Scientist: The starting design is a nanobody against 3,4-dihydroxy-2-butanone 4-phosphate synthase from Basidiomycota. How does it sit?

Target: MSTSTSARTKKAPTRVRNTSAGHGHGATPPASTTSSSSATALATASASASASASSAPSTQGAEEHWQLDSIEDALVDIRRGEFVVVVDDMDRENEGDLIIAAHNISTEQMAWLIRHSSGYICICLPAQRLEELDIKMMVEDNQDKNKTAYTVTVDYRHGTTTGISAHDRALTAVKLTDPSSTAADFSRPGHLVPLRAVDGGVLARKGHTEASIDLCRLAGLPPAGIICELVKADDPMGSMARRDDCFKFARDWGLKMISIEQIEQYRKQKGL

Starting nanobody, numbered sequentially along the chain: EVQLVESGGGLVQAGGSLRLSCVASGITIENIIMAWYRQPPGNERDWVATIAGDDTHYADSVKGRFTVSRDNAKNTLYLQMNSLEPEDTATYYCWDTEHWIWGQGTLVTVSS

In silico complex, binder last:
């Protein structure tokens, strides 16, 4: 009877912060599930909300096995430079994105993101930052169904090659958040896709773009997030992950999972 | 015009204390998320502390030694730094996370 130990515990790469200072002799232990899941979460359990939403009989089982994590716990992970899974409403795209703060994403984290997502990796930035860097909208007439505000793609010019590798896209992301970068430091077009976030965040527009900005801002980080849609694991047709697939992914990789609605409610409740 | 102006830096011996100030103009800081960052010489800018409403958060390296606070009547953010160590040597910046606005920085040098 094999028991139990479903060696299911894959680990998403975590950011080991600031070890360059002489490496410090094990000053930074390798993170495995360094769980800041101090669990004492708030009981935001919107369980009550889900209960009302699930008056239809068909949704019972999935909800009993998965609860969304609290925003406070997700913010701990964002602050530490870890991924979270963020799902939107079933009425909108019914998709989940992997979201991570952009300012210190590593090559290893970008490579992992490339393997587990649609690969159309975007960096969400405030309009002010895009203006400072002279990064313009991709097209004059936005025909995207959700009106996602794609800009011209960019590559950081220094220390990169073609711009497409995990190294090059991670470096481009970090440099887009670096206050010393100037417009001349980026070539256009490139291989990382900036998105212009609407001012006001998820209270103004309930998209993953705005959610990533809000998570970074609420964590006290530069308000810039890397996002990309999860794909359904092991699907030979490459279909998109739905909410249930996102729950499974988050469990399998030890990630927090939250919704855009939770971020909206958290902001309203905190007045932030 | 939103501006953030840091002050209070200087030279201090290890074990000493300093209080940094960040005076804001053009915005009211009472209801926004503000943060302190520092940039050690030759290194990238690191997060130090955040104040959001009544809540405060700190990097592990400064927890228990540094305290962020604000005075809404003076529209000023503070960073009280105690038990300073040489690795705290850096230029310190205040940051308005909602408007992507940095101050010009104030240098803190901690001598051994």

Colleague: All the structures and binding effects here come from computation, not measurement. The nanobody covers the target's helical Arg217 and Leu218 and the following loop, Gly220 to Pro223. From CDR3, Trp95 lies against Pro222 and Pro223, Glu98 forms a salt bridge with Arg217, and Trp100 nestles among Pro126, Arg129, Thr177, Pro222, Pro223 and Ala224. In the binder's framework, Tyr37 hydrogen-bonds to the backbone of Gly220, Trp47 meets Arg79, and Trp102 meets Pro179.

Scientist: What does W95V in CDR3 do?

Colleague: Computed binding goes down sharply. Tryptophan's broad ring covered target Pro222 and Pro223, and with valine no reliable binding position emerges. Prolines stack well on aromatic rings, and valine is probably too small to substitute.

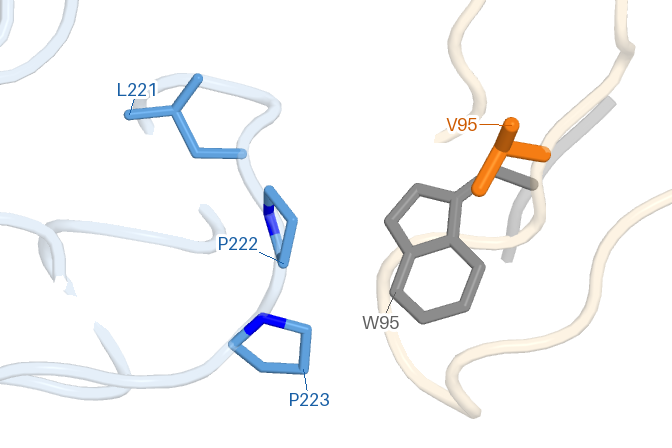
W95V beside target Leu221, Pro222 and Pro223, with the old side chain gray, the new one orange and the target's residues blue. Throughout, dashed lines are the polar contacts of just the one model drawn; the description keeps to bonds found in a majority of the models.

Scientist: And N31D/A35K/A52T/D55S, across CDR1 and CDR2?

Colleague: That variant is predicted to bind far worse. The binder's Asn31, Ala35 and Ala52 only grazed Gly271, Gly220 and Leu272 respectively, while Asp55 paired with Lys270. A long, charged lysine might crowd Gly220, but the new complex is too uncertain to read, and no single mutation can be blamed.

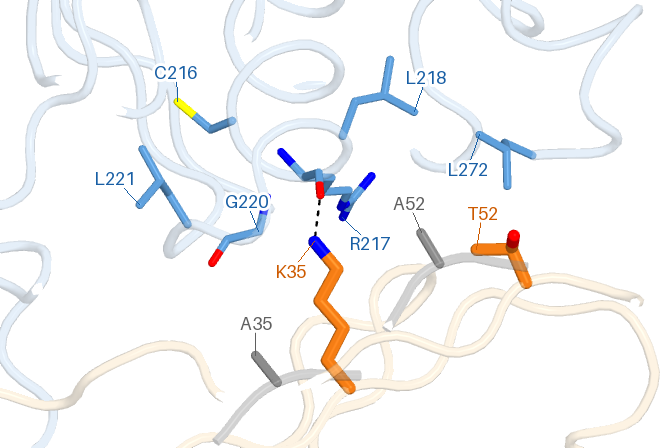
A35K and A52T near target Arg217, Leu218, Gly220 and Leu272.

Scientist: How does I33L/T50L/E98P/I101F, spanning all three CDRs, fare?

Colleague: It is computed to be unfavorable. The binder's Ile33 rested on Arg217 and Leu218, Thr50 on Gly220, and Ile101 brushed Gln128. Proline cannot make Glu98's salt bridge with Arg217 and may distort CDR3, though any of these mutations could contribute. The variant has no dependable placement.

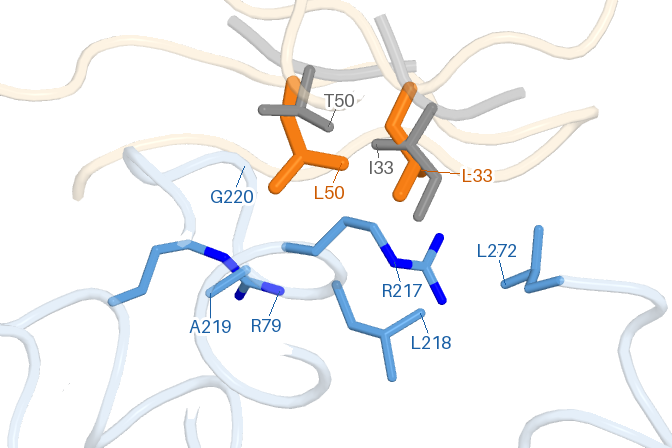
I33L and T50L near target Arg79, Arg217, Leu218 and Gly220.

Scientist: What about A35S alone, in CDR1?

Colleague: Computed binding goes up, making this the current lead. Alanine merely skimmed target Gly220, whereas serine hydrogen-bonds to its backbone. Glycine leaves its backbone accessible, which likely suits a small hydroxyl side chain. The binder's Tyr37 and Trp47 also gain contact with Leu221, and His57 gains a hydrogen bond to Arg79, although Glu98 loses its salt bridge.

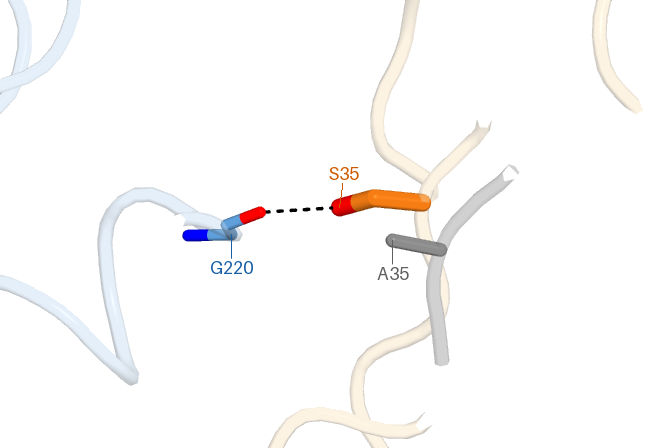
A35S beside target Gly220.

Scientist: Keeping Ser35, what happens with T50I in CDR2?

Colleague: Computed binding is essentially unchanged, so Thr50 stays. Isoleucine keeps threonine's contact with target Gly220 and also reaches Arg79. That may be offset by the binder's Tyr37 leaving Leu221 and Asp55 losing its salt bridge with Lys270.

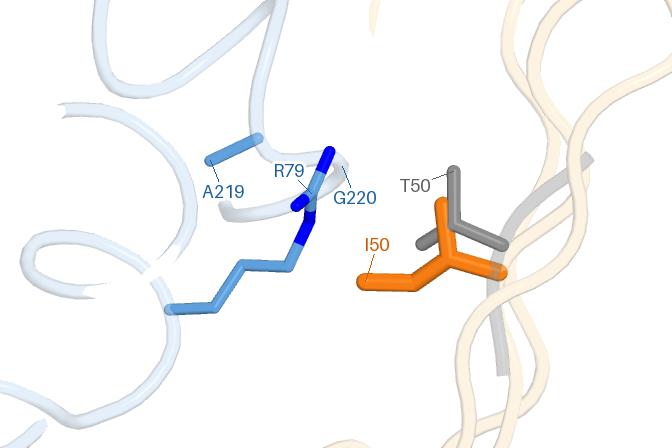
T50I near target Arg79, Ala219 and Gly220.

Scientist: And S35N/H57E/H99S/W100I?

Colleague: This one is predicted to bind much more weakly. It alters binder residues that hydrogen-bonded to Gly220, Arg79 and Gln128, and replaces Trp100's large ring with a smaller, branched side chain. Losing the ring's coverage is a plausible cause, but the mutations aren't separated, and the new arrangement can't be trusted.

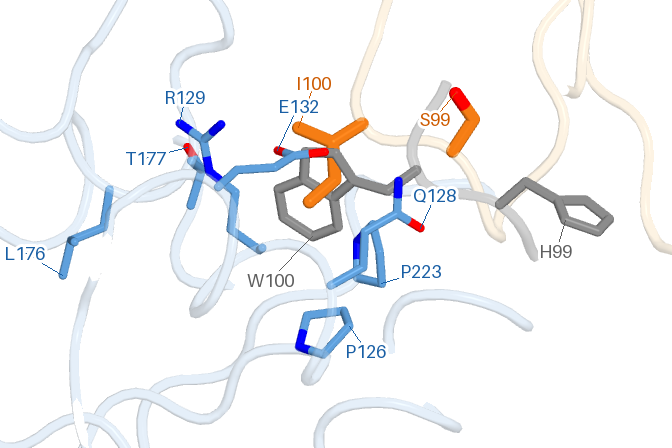
W100I and H99S near target Pro126, Gln128, Arg129, Thr177 and Pro223.

Scientist: Does N31G in CDR1 change anything?

Colleague: It is predicted to bind about as well as the current lead and isn't kept. Asparagine only brushed target Leu272, and glycine is similarly marginal beside Gly271 and Leu272. This side chain seems to contribute little.

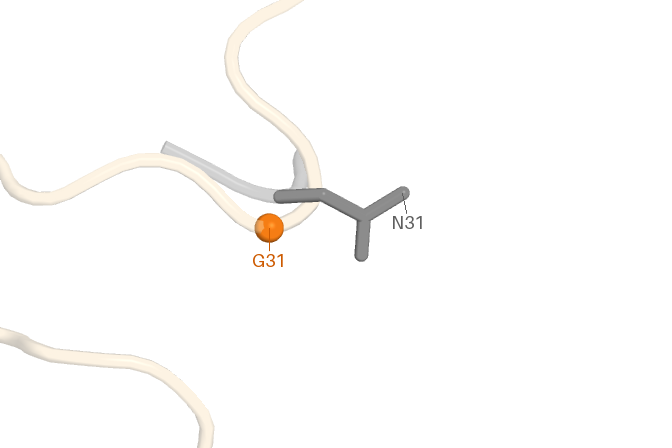
N31G, with no target residue close enough to be drawn.

Scientist: What about H99N in CDR3?

Colleague: Computed binding stays level, and His99 remains. Its backbone hydrogen bond with target Gln128 fades to a glancing contact with asparagine, while the binder's Glu98 regains its salt bridge with Arg217. The two effects may cancel.

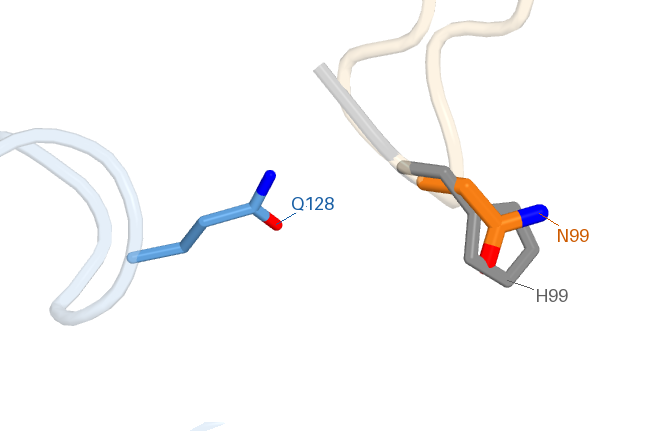
H99N beside target Gln128.

Scientist: And T50S?

Colleague: The mutation is computed to be neutral and is left out. Lacking threonine's methyl group, serine only skims target Ala219 and Gly220. The binder's Glu98 recovers its salt bridge, while Ile33 loses contact with Leu272. With isoleucine also neutral, position 50 looks fairly tolerant.

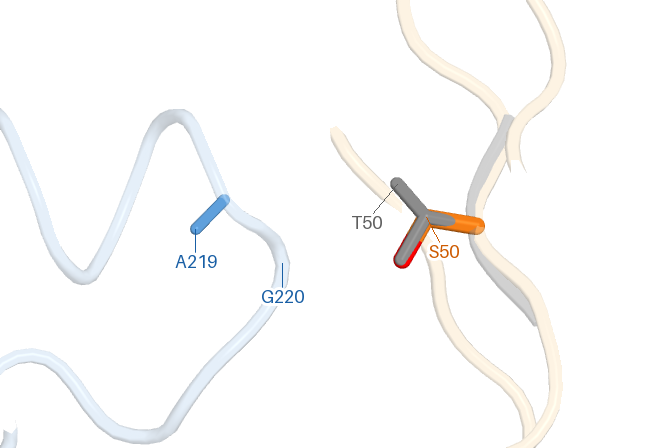
T50S beside target Ala219 and Gly220.

Scientist: How does H57D in CDR2 turn out?

Colleague: It is predicted to bind worse. Histidine lay against target Arg79 and hydrogen-bonded to it. Aspartate keeps the contact and forms a salt bridge, and Glu98 pairs with Arg217 as the binder moves. These contacts don't explain the decline, but they show that a new charge pair doesn't guarantee a gain.

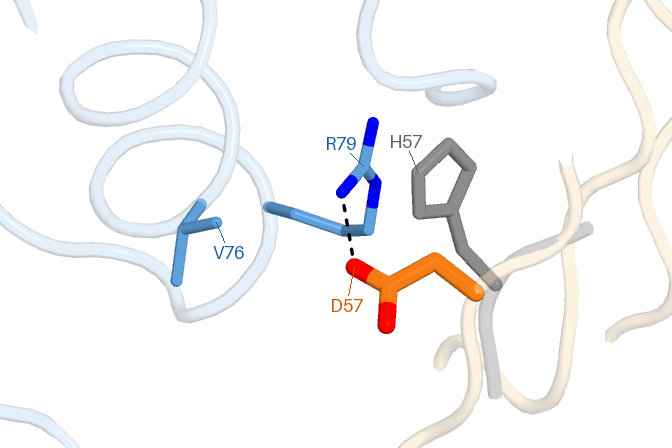
H57D near target Val76 and Arg79.

Scientist: What does T97V in CDR3 do?

Colleague: The variant is predicted to bind more tightly, so the current lead now carries A35S/T97V. Valine swaps threonine's hydroxyl for a methyl and touches the same target residues, Arg217 and Gly220. The nanobody resettles, with Glu98 lying against Arg217 and forming the salt bridge, while Ile33 leaves Leu272 and Tyr37 leaves Pro222. The gain may reflect that overall fit more than valine itself.

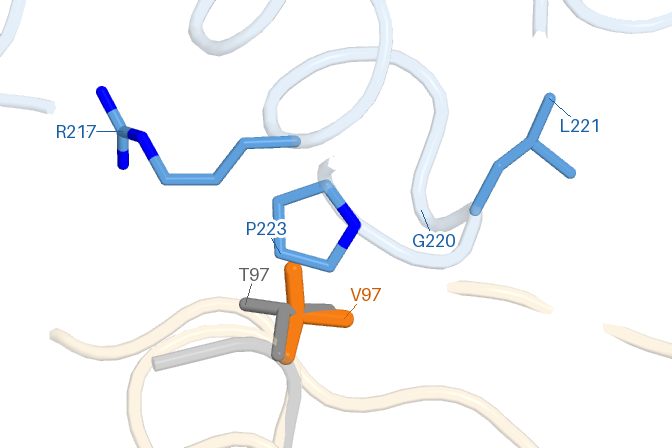
T97V near target Arg217, Gly220, Leu221 and Pro223, with the old binder laid onto the new pose.

Scientist: From there, what about D55P in CDR2?

Colleague: Computed binding goes down steeply. Aspartate paired with target Lys270, despite sitting near the like-charged Glu72. Proline makes no lasting contact, and the binder changes position. That salt bridge vanished with T50I at no net cost, so proline's rigid backbone may be the larger problem.

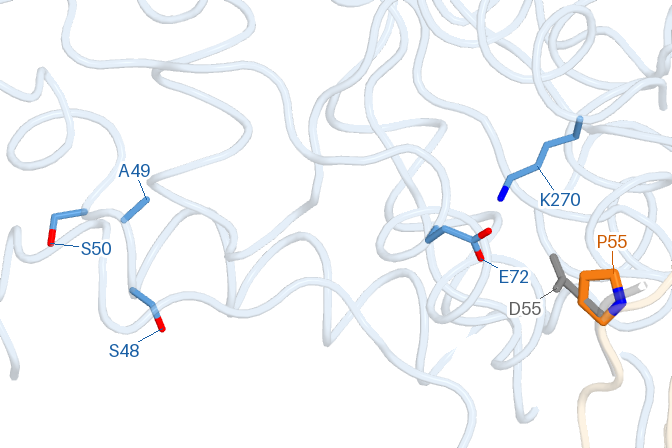
D55P near target Glu72 and Lys270.

Scientist: And T50S, now alongside Val97?

Colleague: Again computed binding holds steady, and Thr50 stays. The nanobody moves, and threonine's contact with target Gly220 gives way to serine's light touch on Ala219 and Gly220. The methyl group seems dispensable in both settings.

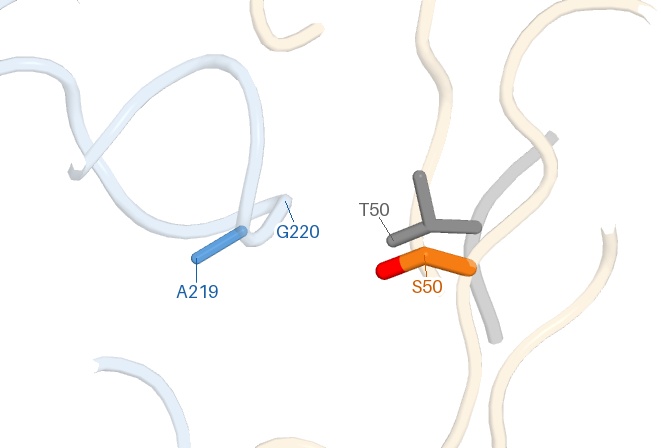
T50S on the Val97 design, beside target Ala219 and Gly220.

Scientist: How about T56P/Y58H/V97I/W100D?

Colleague: It is computed to be strongly unfavorable. Binder positions 56 and 58 have no persistent target contact before or after. Ile97 keeps Arg217 but trades Gly220 for Pro223, and Asp100 holds none of tryptophan's contacts. As the binder repositions, Trp95 gains Leu221, but Glu98 loses Arg217 and Trp102 loses Pro179. A small, charged side chain probably suits the proline-rich site at position 100 poorly, though it isn't tested alone.

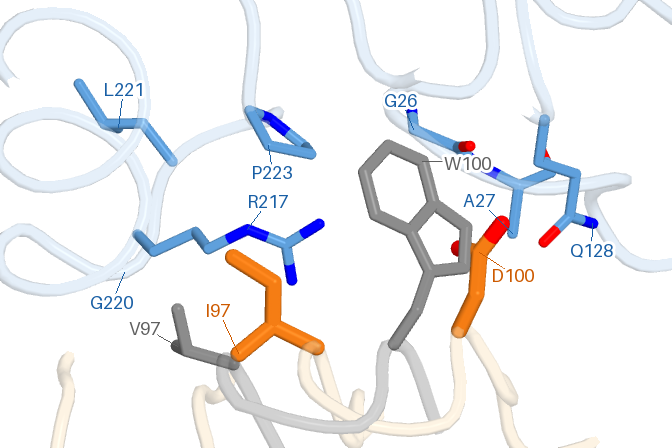
W100D and V97I near target Gln128, Arg217, Gly220 and Pro223.

Scientist: And D55T/H57S/V97T/W100F?

Colleague: That variant is predicted to bind better and becomes the current lead. The binder's Thr55 only grazes Lys270, giving up both the salt bridge and the like-charge clash with Glu72, and Ser57 just brushes Arg79. Restored Thr97 keeps Arg217 and Gly220 and adds a backbone hydrogen bond with Arg217. Phe100 retains tryptophan's partners except Pro222, suggesting a smaller aromatic ring suffices. The nanobody settles differently, bringing Trp95 onto Pro179. The credit belongs to the combination.

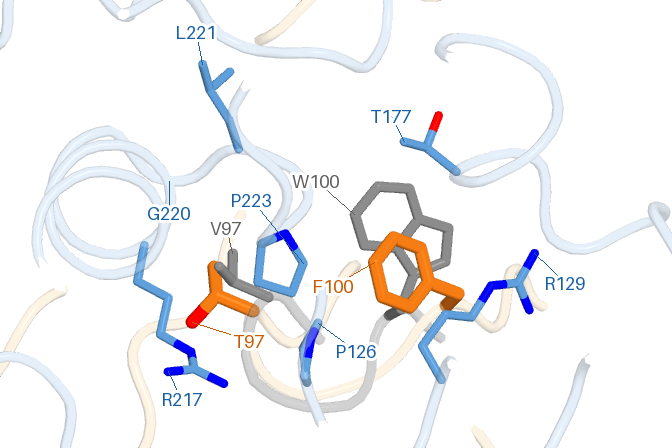
W100F and V97T near target Pro126, Arg129, Thr177, Arg217 and Pro223, with the old binder laid onto the new pose.

Scientist: Which design is best overall?

Colleague: That one, which differs from the start by A35S/D55T/H57S/W100F. It is predicted to bind far better than the starting design, with a confidently modelled interface. Its framework also engages a loop near the target's N-terminus: Glu44 forms a salt bridge with Arg15 and a hydrogen bond with Asn18, and Asp46 pairs with Arg17.

Final nanobody: EVQLVESGGGLVQAGGSLRLSCVASGITIENIIMSWYRQPPGNERDWVATIAGDTTSYADSVKGRFTVSRDNAKNTLYLQMNSLEPEDTATYYCWDTEHFIWGQGTLVTVSS

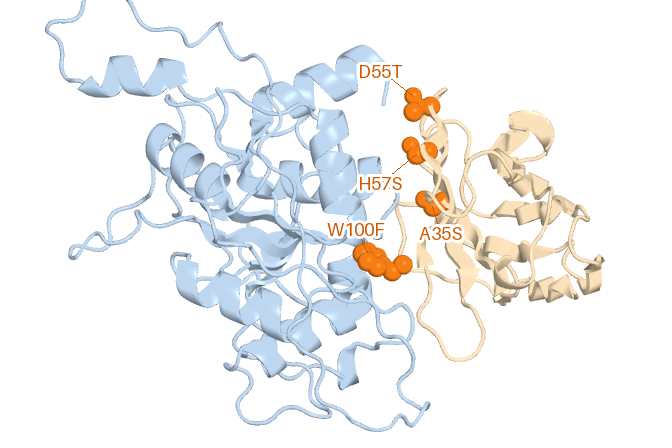
The whole final complex, with the target pale blue, the binder pale orange and the side chains that differ from the start as orange spheres.

Scientist: So what does this target want from a binder?

Colleague: The predictions favor aromatic rings against its prolines: tryptophan at binder position 95, phenylalanine or tryptophan at 100, and the unchanged Trp102 on Pro179. They favor a small hydroxyl side chain at 35, joining Tyr37 in hydrogen-bonding to the backbone of target Gly220. Around Arg217, the best design keeps hydrophobic Ile33, acidic Glu98 and a compact branched residue at 97, where threonine and valine each suit a different setting. Positions 31, 50 and 99 tolerate the single mutations tried, and small polar residues can serve at 55 and 57.

They disfavor valine at 95, proline at 55 and aspartate at 57. Non-aromatic residues at 100 and larger ones at 35 also look best avoided, though that evidence comes only from combined mutations.